The target is a DUF2513 domain-containing protein from Pseudomonadales, and the sequence shown may be one domain of it.

Target sequence: MSLSNIERFDEITGEVFAKLYLNFPVPCLLRAADYVASATVFNEHLGSDVPSEDAEFFFACIRWLEGSGYITAKAENGFYVAEAVLTSKGLEVLRAMPSSLQGKASIGERLGDTAARGGKEIARMLVSEALSLGTRIVGQQVGLVV

Starting binder, a minibinder of 83 residues and the first parent sequence: SEEEIKLNYLRLGSQIKKNLLEELGFKALDEFLEILYKEDFRGSPREFIIKLGEKYKEFLKKKGFSEEKVKKAFKKAIERLQQ

Co-folded model of the target and the binder:
């Protein structure tokens, strides 16, 4: 069964959140190859591997998370993103307790468990809850002039 | 921002250029900069790498490098980028 784009996004986001939460506040390098099955594809005309469409999807997820205020990151070169770290909003949603699961572990801690032991359906549910909480934190966002 | 995105692609294109020219032992700074500045910085890094790679390949073939030598150098240049 193939996953929808939303399901793929939720799984990638869960793994990214797990890594950044575990390492917070140390910036991380996020390689597309660690999150998608085939991050490169051989281009015969150039004679080289280039980023795949799956890698494009991974970086689209990262860009959305950054634009929505959950992470910051630096240079993207088609193979990895450097210096990824949770924002205060990202940390806040991951420190929250999940309403849909029993126990005292935060969303971020439970995502760490799913990254280590599997449980992609649980991870998708946790991501959905984290992002729902995040919409309530940034209800008055307007464009900033820098 | 648009400026940060543009700067990111200029850095990526310049790094690919640097790696490629080092693999070939060739210096053509001005022409490569002109190619890089004319590239469309919209789209994904995948699309950018492919489009820039095509223009760099065509330029180097005009300078007398064989297609096989350019492909080999480009492969190594991209491998270095992934490190």
């Amino acid at each position: 069964m193939s996953l929808s784009n939303i399901e793929r996004f939720d799984e990638i986001t869960g793994e990214v959140f797990a890594k950044l939460y575990l390492n917070f506040p140390v910036p991380c390098l996020l390689r597309a190859a660690d999150y998608v099955a085939s991050a490169t594809v051989f281009n015969e005309h150039l004679g080289s591997d280039v980023p795949s469409e799956d890698a494009e999807f991974f970086f689209a997820c990262i860009r959305w998370l950054e634009g929505s205020g959950y992470i910051t990151a630096k240079a993207e070169n088609g193979f990895y993103v450097a210096e990824a770290v949770l924002t205060s909003k990202g940390l806040e949603v991951l420190r929250a307790m999940p309403s849909s699961l029993q126990g005292k572990a935060s969303i971020g801690e439970r995502l760490g468990d799913t990254a280590a032991r599997g449980g992609k359906e649980i991870a998708r549910m946790l991501v959905s809850e984290a992002l729902s909480l995040g919409t309530r934190i940034v209800g008055q966002q307007v464009g900033l002039v820098v | 921002s648009e400026e940060e995105i543009k700067l990111n692609y200029l850095r990526l294109g310049s790094q690919i250029k640097k790696n490629l020219l080092e693999e070939l032992g060739f210096k053509a700074l001005d022409e490569f900069l002109e190619i890089l500045y004319k590239e469309d910085f919209r789209g994904s890094p995948r699309e950018f790498i492919i489009k820039l790679g095509e223009k760099y390949k065509e330029f180097l073939k005009k300078k007398g490098f064989s297609e096989e030598k350019v492909k080999k150098a480009f492969k190594k240049a991209i491998e270095r980028l992934q490190q």

All structures here are computational predictions, and every effect described is a score computed at the modelled interface, not a measurement.

The first round combines two mutations in the binder, isoleucine 50 to phenylalanine in helix 3 and phenylalanine 74 to tyrosine in helix 4. The pair ranks far lower than the parent sequence, which is kept. In the parent, Ile50 rests against target Val50, and Phe74 covers target Leu46 and Ser48. The model finds no reliable placement for the double mutant, so its new contacts are unknown. One plausible reason is that a bulkier ring at 50 and an added hydroxyl at 74 both suit these snug, largely nonpolar contacts poorly.

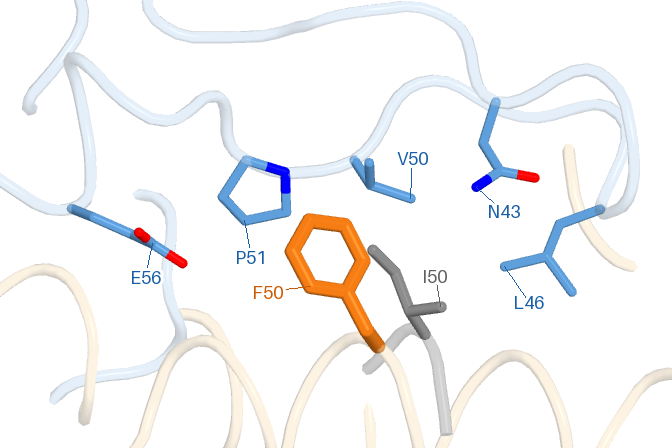
Close-up of isoleucine 50 to phenylalanine, laid onto the parent's pose, with the old side chain in gray, the new one in orange and target residues Asn43, Leu46, Val50, Pro51 and Glu56 in blue. Only one of the repeated predictions is pictured each time, with dashes for its possible hydrogen bonds; the text goes by what most predictions agree on, which may be fewer bonds.

The second round changes two residues of helix 3, arginine 46 to phenylalanine and lysine 57 to threonine. This variant is strongly disfavored by the calculation, and the parent sequence stays. Arg46 forms a salt bridge with target Glu56 and its side chain hydrogen-bonds to the backbone of target Pro51; Lys57 hydrogen-bonds to target His45, both side chain and backbone. Neither replacement carries a positive charge, which probably matters most beside the acidic Glu56, though the model offers no dependable pose to check this.

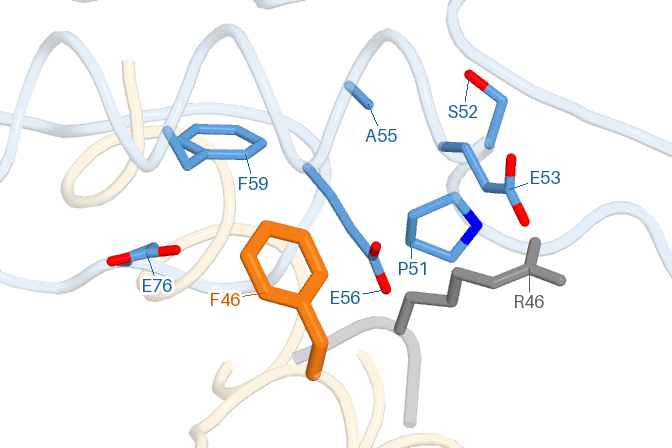
Close-up of arginine 46 to phenylalanine, laid onto the parent's pose, with target residues Pro51, Ser52, Glu53, Ala55, Glu56, Phe59 and Glu76.

In the third round the mutations are isoleucine 5 to glutamate, in helix 1, and glutamine 82 to lysine, near the end of helix 4. In silico the variant underperforms the parent by a wide margin and is dropped. Ile5 has no steady contact with the target, so the interface does not explain a penalty there. Gln82 packs on target Phe79, while its backbone hydrogen-bonds to target Arg31. A lysine would bring a positive charge close to that arginine, a likely source of repulsion, but the pose is not trustworthy enough to confirm it.

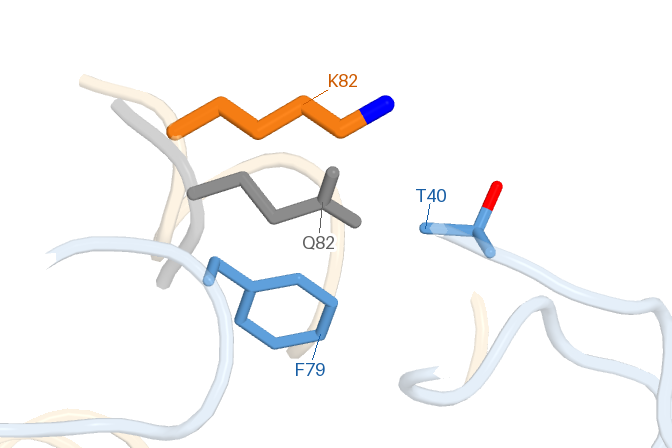
Close-up of glutamine 82 to lysine, laid onto the parent's pose, with target residues Thr40 and Phe79.

The fourth round joins arginine 46 to tyrosine with lysine 71 to histidine, the latter in helix 4. Again the result ranks far below the parent sequence, which remains in place. Lys71 normally reaches the backbone of target Glu44 with a hydrogen bond and lies over target Leu46 and Gly47. Tyrosine can still form hydrogen bonds, but it cannot replace arginine's charge opposite target Glu56, and this may be what costs the design. No confident arrangement emerges for either new side chain.

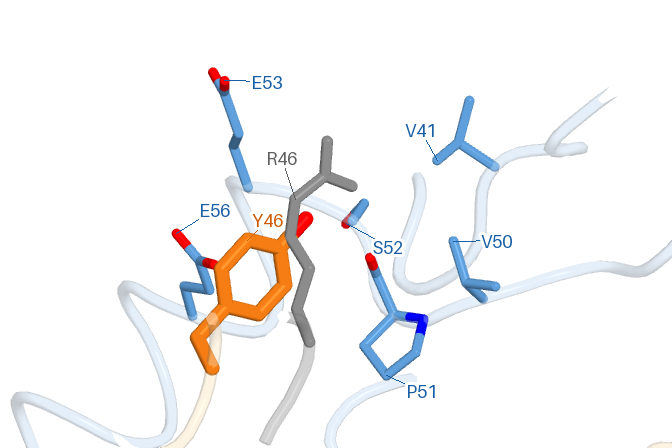
Close-up of arginine 46 to tyrosine, laid onto the parent's pose, with target residues Val41, Val50, Pro51, Ser52, Glu53 and Glu56.

The fifth round carries glycine 53 to asparagine, in helix 3, together with phenylalanine 74 to tyrosine. The calculation disfavors the pair heavily, so the parent is retained. Gly53 makes only a marginal contact with target Leu46, the same leucine that Phe74 packs against. Both mutations add polar groups around this nonpolar side chain, a reasonable suspect for the loss, although the two effects cannot be separated and the predicted pose is uncertain.

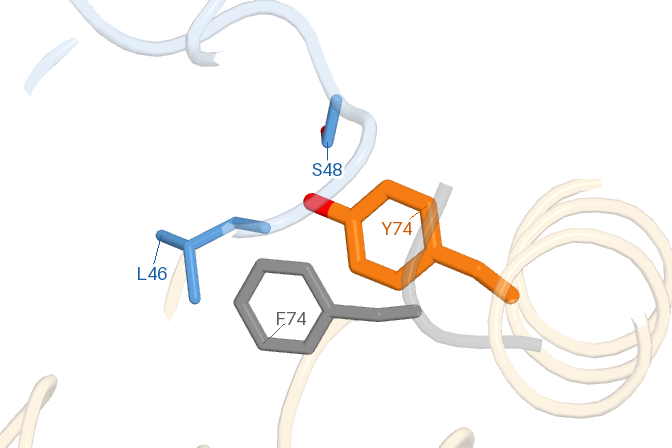
Close-up of phenylalanine 74 to tyrosine, laid onto the parent's pose, with target residues Leu46 and Ser48.

The sixth round tests isoleucine 5 to leucine alongside isoleucine 50 to glutamine. The variant falls far behind the parent sequence, which carries on unchanged. The change at 5 is mild and lies away from any steady target contact. At 50, a greasy side chain facing target Val50 gives way to a polar amide, which is expected to be a poor partner for valine. That makes position 50 the likelier culprit, without proving it, since no settled pose is predicted.

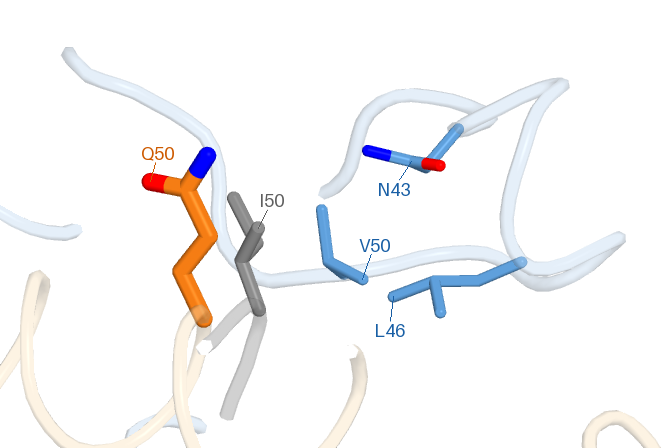
Close-up of isoleucine 50 to glutamine, laid onto the parent's pose, with target residues Asn43, Leu46 and Val50.

The seventh round introduces aspartate 30 to proline, in helix 2, and proline 45 to aspartate, at the start of helix 3. It ranks far lower, and the parent sequence holds. Asp30 does not steadily touch the target, but proline is a known helix breaker and could disturb the binder's own fold. Pro45 sits against target Glu76 and Gly78, where aspartate would set a negative charge beside another. Either change could account for the drop, and the model gives no clear pose to decide between them.

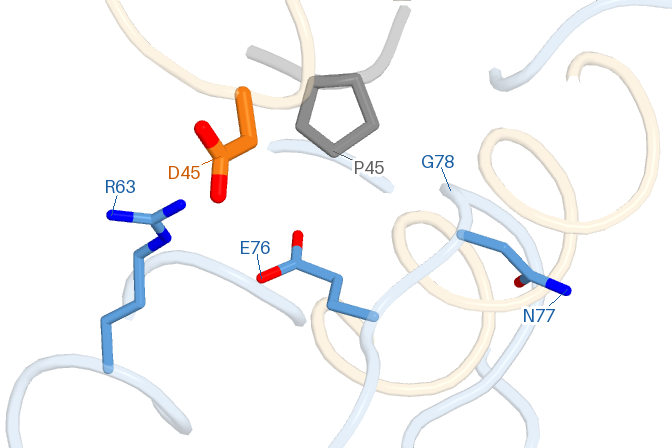
Close-up of proline 45 to aspartate, laid onto the parent's pose, with target residues Arg63, Glu76, Asn77 and Gly78.

The eighth round alters neighbors, serine 44 to glycine in the loop before helix 3 and arginine 46 to methionine. The outcome is a steep fall in rank, and the parent is kept. Both original residues engage target Glu56, Ser44 through a hydrogen bond and Arg46 through its salt bridge. Glycine and methionine can supply neither interaction, so an acidic residue probably loses its partners, though the new pose is too uncertain to show it.

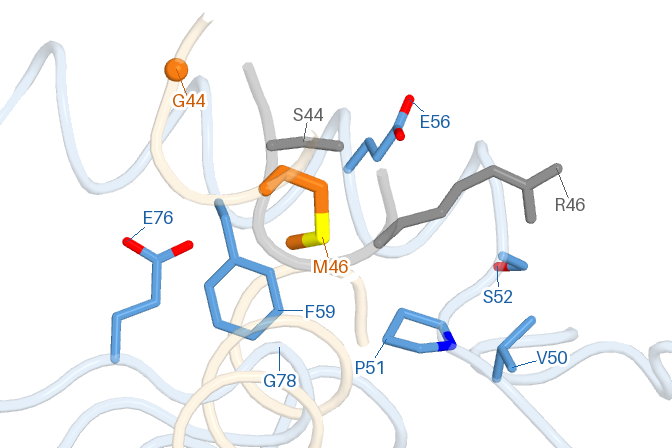
Close-up of arginine 46 to methionine and serine 44 to glycine, laid onto the parent's pose, with target residues Val50, Pro51, Ser52, Glu56, Phe59, Glu76 and Gly78.

The ninth round trims two helix 4 side chains to alanine, glutamate 67 and lysine 71. The double mutant ranks lower than the parent sequence, which therefore stays. Glu67 only grazes target His45, whereas Lys71 hydrogen-bonds to the backbone of target Glu44 and covers Leu46 and Gly47. Alanine is too short and nonpolar to replace that hydrogen bond, a probable contributor to the loss, but the placement of the variant is not reliable.

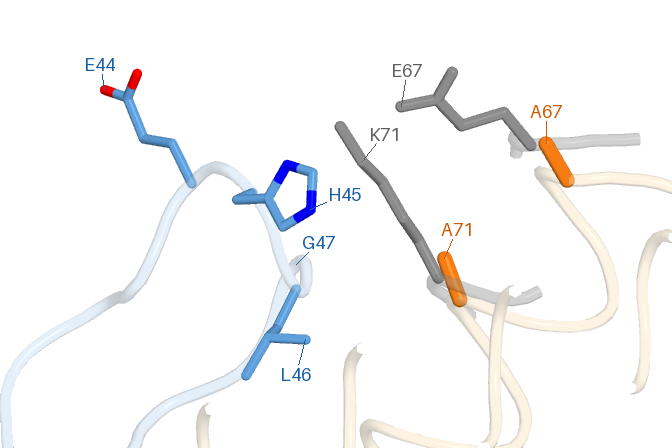
Close-up of lysine 71 to alanine and glutamate 67 to alanine, with target residues Glu44, His45, Leu46 and Gly47.

The tenth round brings glutamate 54 to histidine, in helix 3, and glutamine 82 to leucine. The calculation puts this variant level with the parent, so nothing is carried forward. Here the pose is clear: His54 still packs on target His45 and adds Leu46, while Leu82 retains both the contact with Phe79 and the backbone hydrogen bond to Arg31. That backbone bond does not depend on the side chain, which may help explain why position 82 accepts leucine.

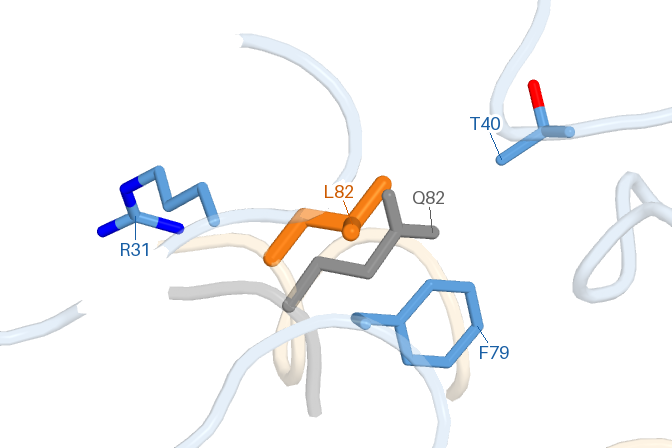
Close-up of glutamine 82 to leucine, with target residues Arg31, Thr40 and Phe79.

In the eleventh round, arginine 46 to histidine accompanies isoleucine 78 to tyrosine, in helix 4. The variant underperforms in silico by a large margin, leaving the parent sequence as it was. Histidine is shorter than arginine and mostly uncharged at neutral pH, so it is likely a weak substitute opposite target Glu56. Ile78 packs on target Phe79, and how tyrosine would sit there is unresolved.

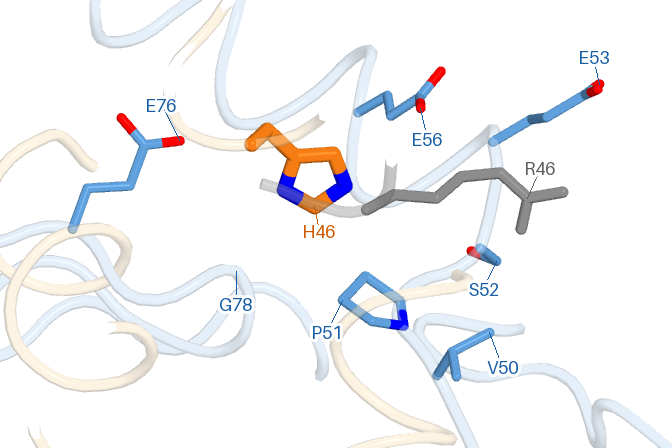
Close-up of arginine 46 to histidine, laid onto the parent's pose, with target residues Val50, Pro51, Ser52, Glu53, Glu56, Glu76 and Gly78.

The twelfth round shortens two helix 3 side chains, isoleucine 49 to valine and lysine 57 to alanine. The variant ranks about even with the parent, which is retained. Val49 keeps its contact with target Pro51 and exchanges Phe79 for Val50. Ala57 loses the hydrogen bonds to His45 altogether. Elsewhere, Pro45 gains Phe59 but loses Gly78, Leu81 gains Asn77, and Leu12 and Glu54 lose their contacts with Asn77 and His45. The gains and losses seem to offset each other, which suggests that Lys57's hydrogen bonds are not indispensable.

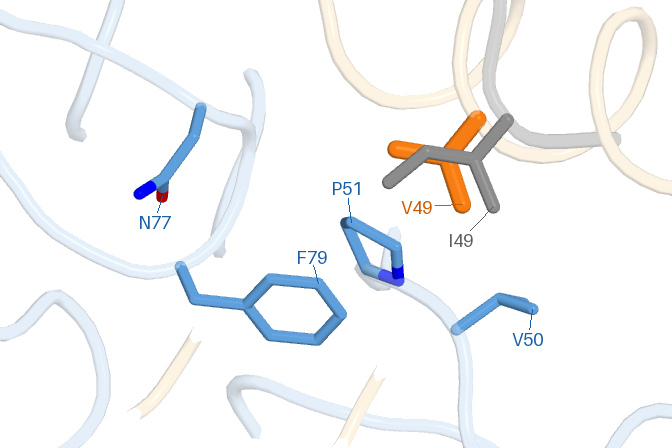
Close-up of isoleucine 49 to valine, with target residues Val50, Pro51, Asn77 and Phe79.

The thirteenth round pairs proline 45 to glutamine with isoleucine 78 to tryptophan. It is disfavored by the calculation, and the parent sequence remains. Pro45 offers a compact nonpolar surface to target Glu76 and Gly78; Ile78 does the same for Phe79. Glutamine is polar and tryptophan much larger, so either may fit less well, but the model does not place them with confidence.

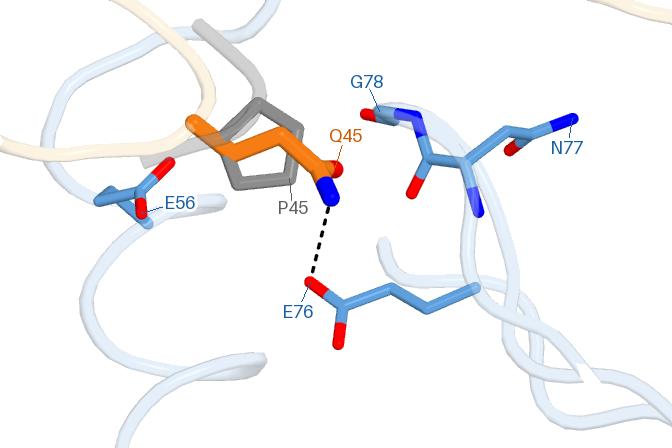
Close-up of proline 45 to glutamine, with target residues Glu56, Glu76, Asn77 and Gly78.

The fourteenth round comprises leucine 12 to methionine, in helix 1, and arginine 46 to methionine. The pair ranks far lower, and the parent is unchanged. Leu12 packs on target Asn77, and methionine is a fairly similar nonpolar residue. The loss of charge at 46 is the more drastic change and the likelier cause, though the two are not tested apart and no firm pose is available.

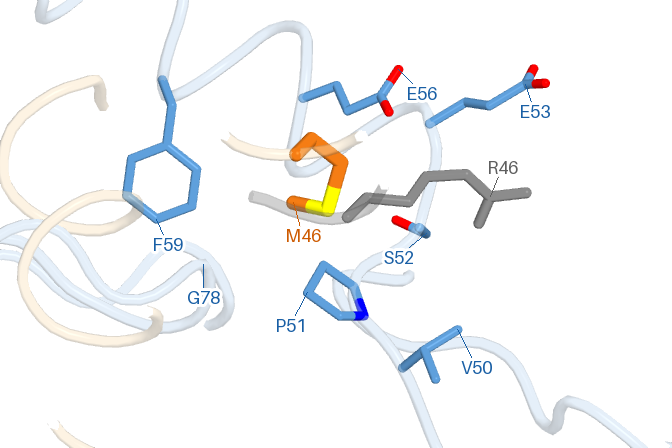
Close-up of arginine 46 to methionine, laid onto the parent's pose, with target residues Val50, Pro51, Ser52, Glu53, Glu56, Phe59 and Gly78.

The fifteenth round joins glutamate 4 to lysine, in helix 1, with glutamine 82 to methionine. This variant ranks far higher and becomes the new parent sequence. Glu4 has no steady target contact, whereas Lys4 forms a salt bridge with target Glu66 and a hydrogen bond to the backbone of Ala73. Met82 preserves the contacts of Gln82 with Phe79 and Arg31. Nearby, Asn8 now packs on Glu76 and Tyr9 hydrogen-bonds to Arg63. The reversal of charge facing Glu66 is a plausible main cause, but the two mutations are not separated.

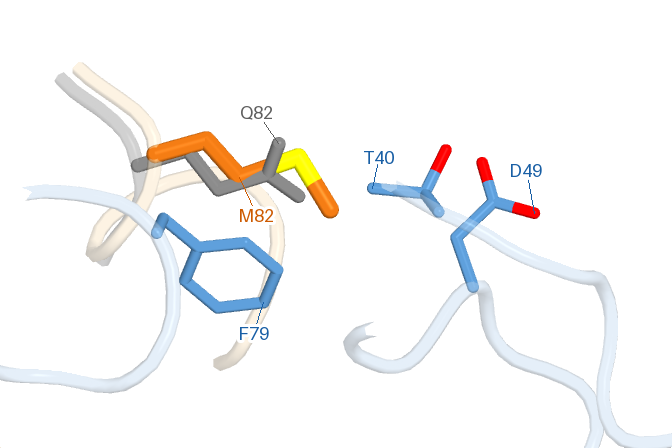
Close-up of glutamine 82 to methionine, with target residues Thr40, Asp49 and Phe79.

The sixteenth round, built on that new parent, makes glutamate 54 to tryptophan and phenylalanine 74 to asparagine. It ranks far lower, and the parent with Lys4 and Met82 stands. Glu54 packs on target His45, and Phe74 on Leu46 and Ser48. Asparagine is small and polar, so it probably gives up much of the nonpolar cover over Leu46; the effect of tryptophan remains unclear without a dependable pose.

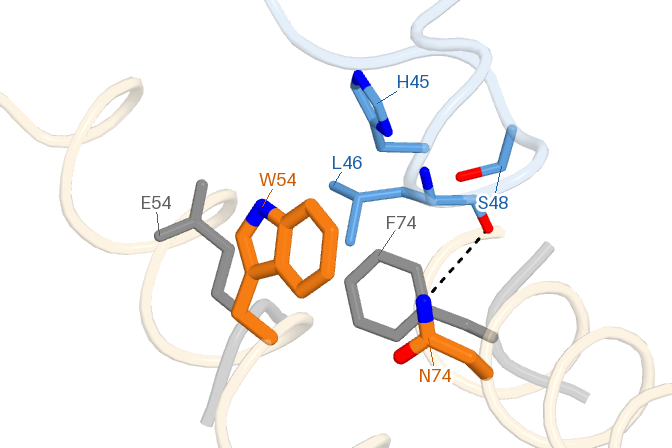
Close-up of phenylalanine 74 to asparagine and glutamate 54 to tryptophan, with target residues His45, Leu46 and Ser48.

The seventeenth round reverses a charge with lysine 75 to glutamate, in helix 4, and adds one with leucine 12 to lysine. The calculation strongly disfavors the pair, so the parent sequence is kept. Lys75 packs on target Ser48 and Leu12 on Asn77. Swapping a nonpolar side chain for a charged one at 12 may sacrifice packing, but the contacts cannot show which mutation does the harm.

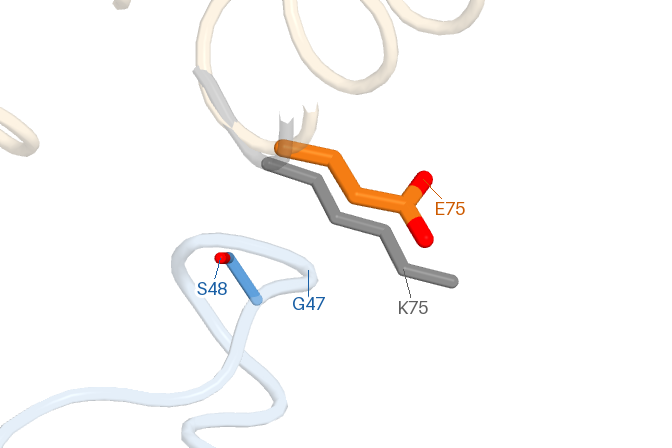
Close-up of lysine 75 to glutamate, with target residues Gly47 and Ser48.

The eighteenth round consists of leucine 21 to serine, in helix 1, and lysine 75 to arginine. The variant outperforms its parent in silico and replaces it. Position 21 lacks a steady target contact before and after, while Arg75 maintains the packing on target Ser48 and the positive charge. Around them, Arg11 gains Ala73's neighbor Ala75, Leu81 gains Asn77, and Arg46 gives up a contact with Glu53. These shifts are modest, and they do not reveal which mutation brings the improvement.

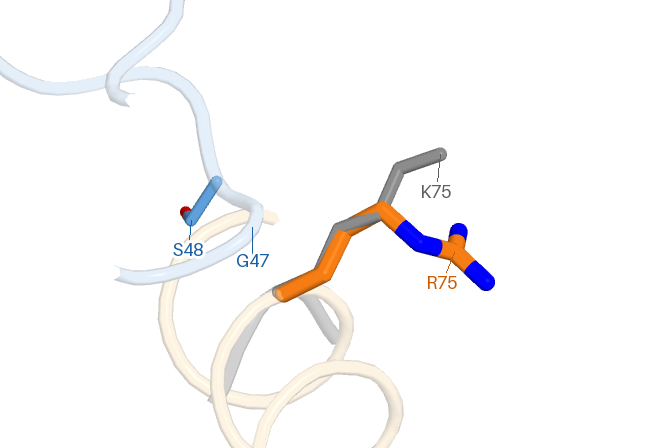
Close-up of lysine 75 to arginine, with target residues Gly47 and Ser48.

This last variant is the best design overall, ranking far above the starting binder, with a confidently predicted interface. It carries Lys4, Ser21, Arg75 and Met82.

Final binder sequence: SEEKIKLNYLRLGSQIKKNLSEELGFKALDEFLEILYKEDFRGSPREFIIKLGEKYKEFLKKKGFSEEKVKKAFRKAIERLMQ

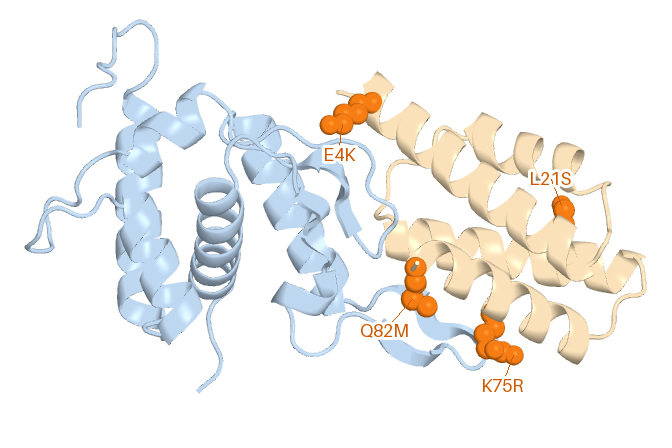
The whole final complex, with the target in pale blue, the binder in pale orange and the side chains that differ from the starting design as orange spheres.

Taken together, the predictions favor a binder that matches charge to the target's acidic residues and keeps its nonpolar contacts compact. Position 46 calls for arginine, facing target Glu56 and Pro51: phenylalanine, tyrosine, methionine and histidine all rank far lower there, although always alongside a second mutation. Position 4 appears to want lysine, which reaches Glu66 and Ala73, with the caveat that it arrives together with Met82. At 71, lysine is the safer choice, since variants with histidine or alanine lose rank.

Along the nonpolar stretch, the predictions favor isoleucine at 50 against Val50, phenylalanine at 74 against Leu46, and isoleucine at 78 against Phe79. Polar or bulkier replacements at these positions appear only in variants that rank lower. Proline at 45 and leucine at 12 are likewise best left alone, though their individual effects are unproven. Other positions are more forgiving. Position 82 accepts glutamine, leucine or methionine, but the variant with lysine does poorly. Position 49 tolerates valine, position 54 histidine, and position 57 even alanine, at least in the pairs tested. Position 75 works with lysine or arginine, while the variant with glutamate falls far behind.

What to avoid, then, is removing the positive charge opposite Glu56, placing negative charge near Glu76, and putting polar groups where the binder covers Leu46 and Val50. Because nearly every lesson comes from paired mutations, each is best read as a computed tendency, to be tested one mutation at a time.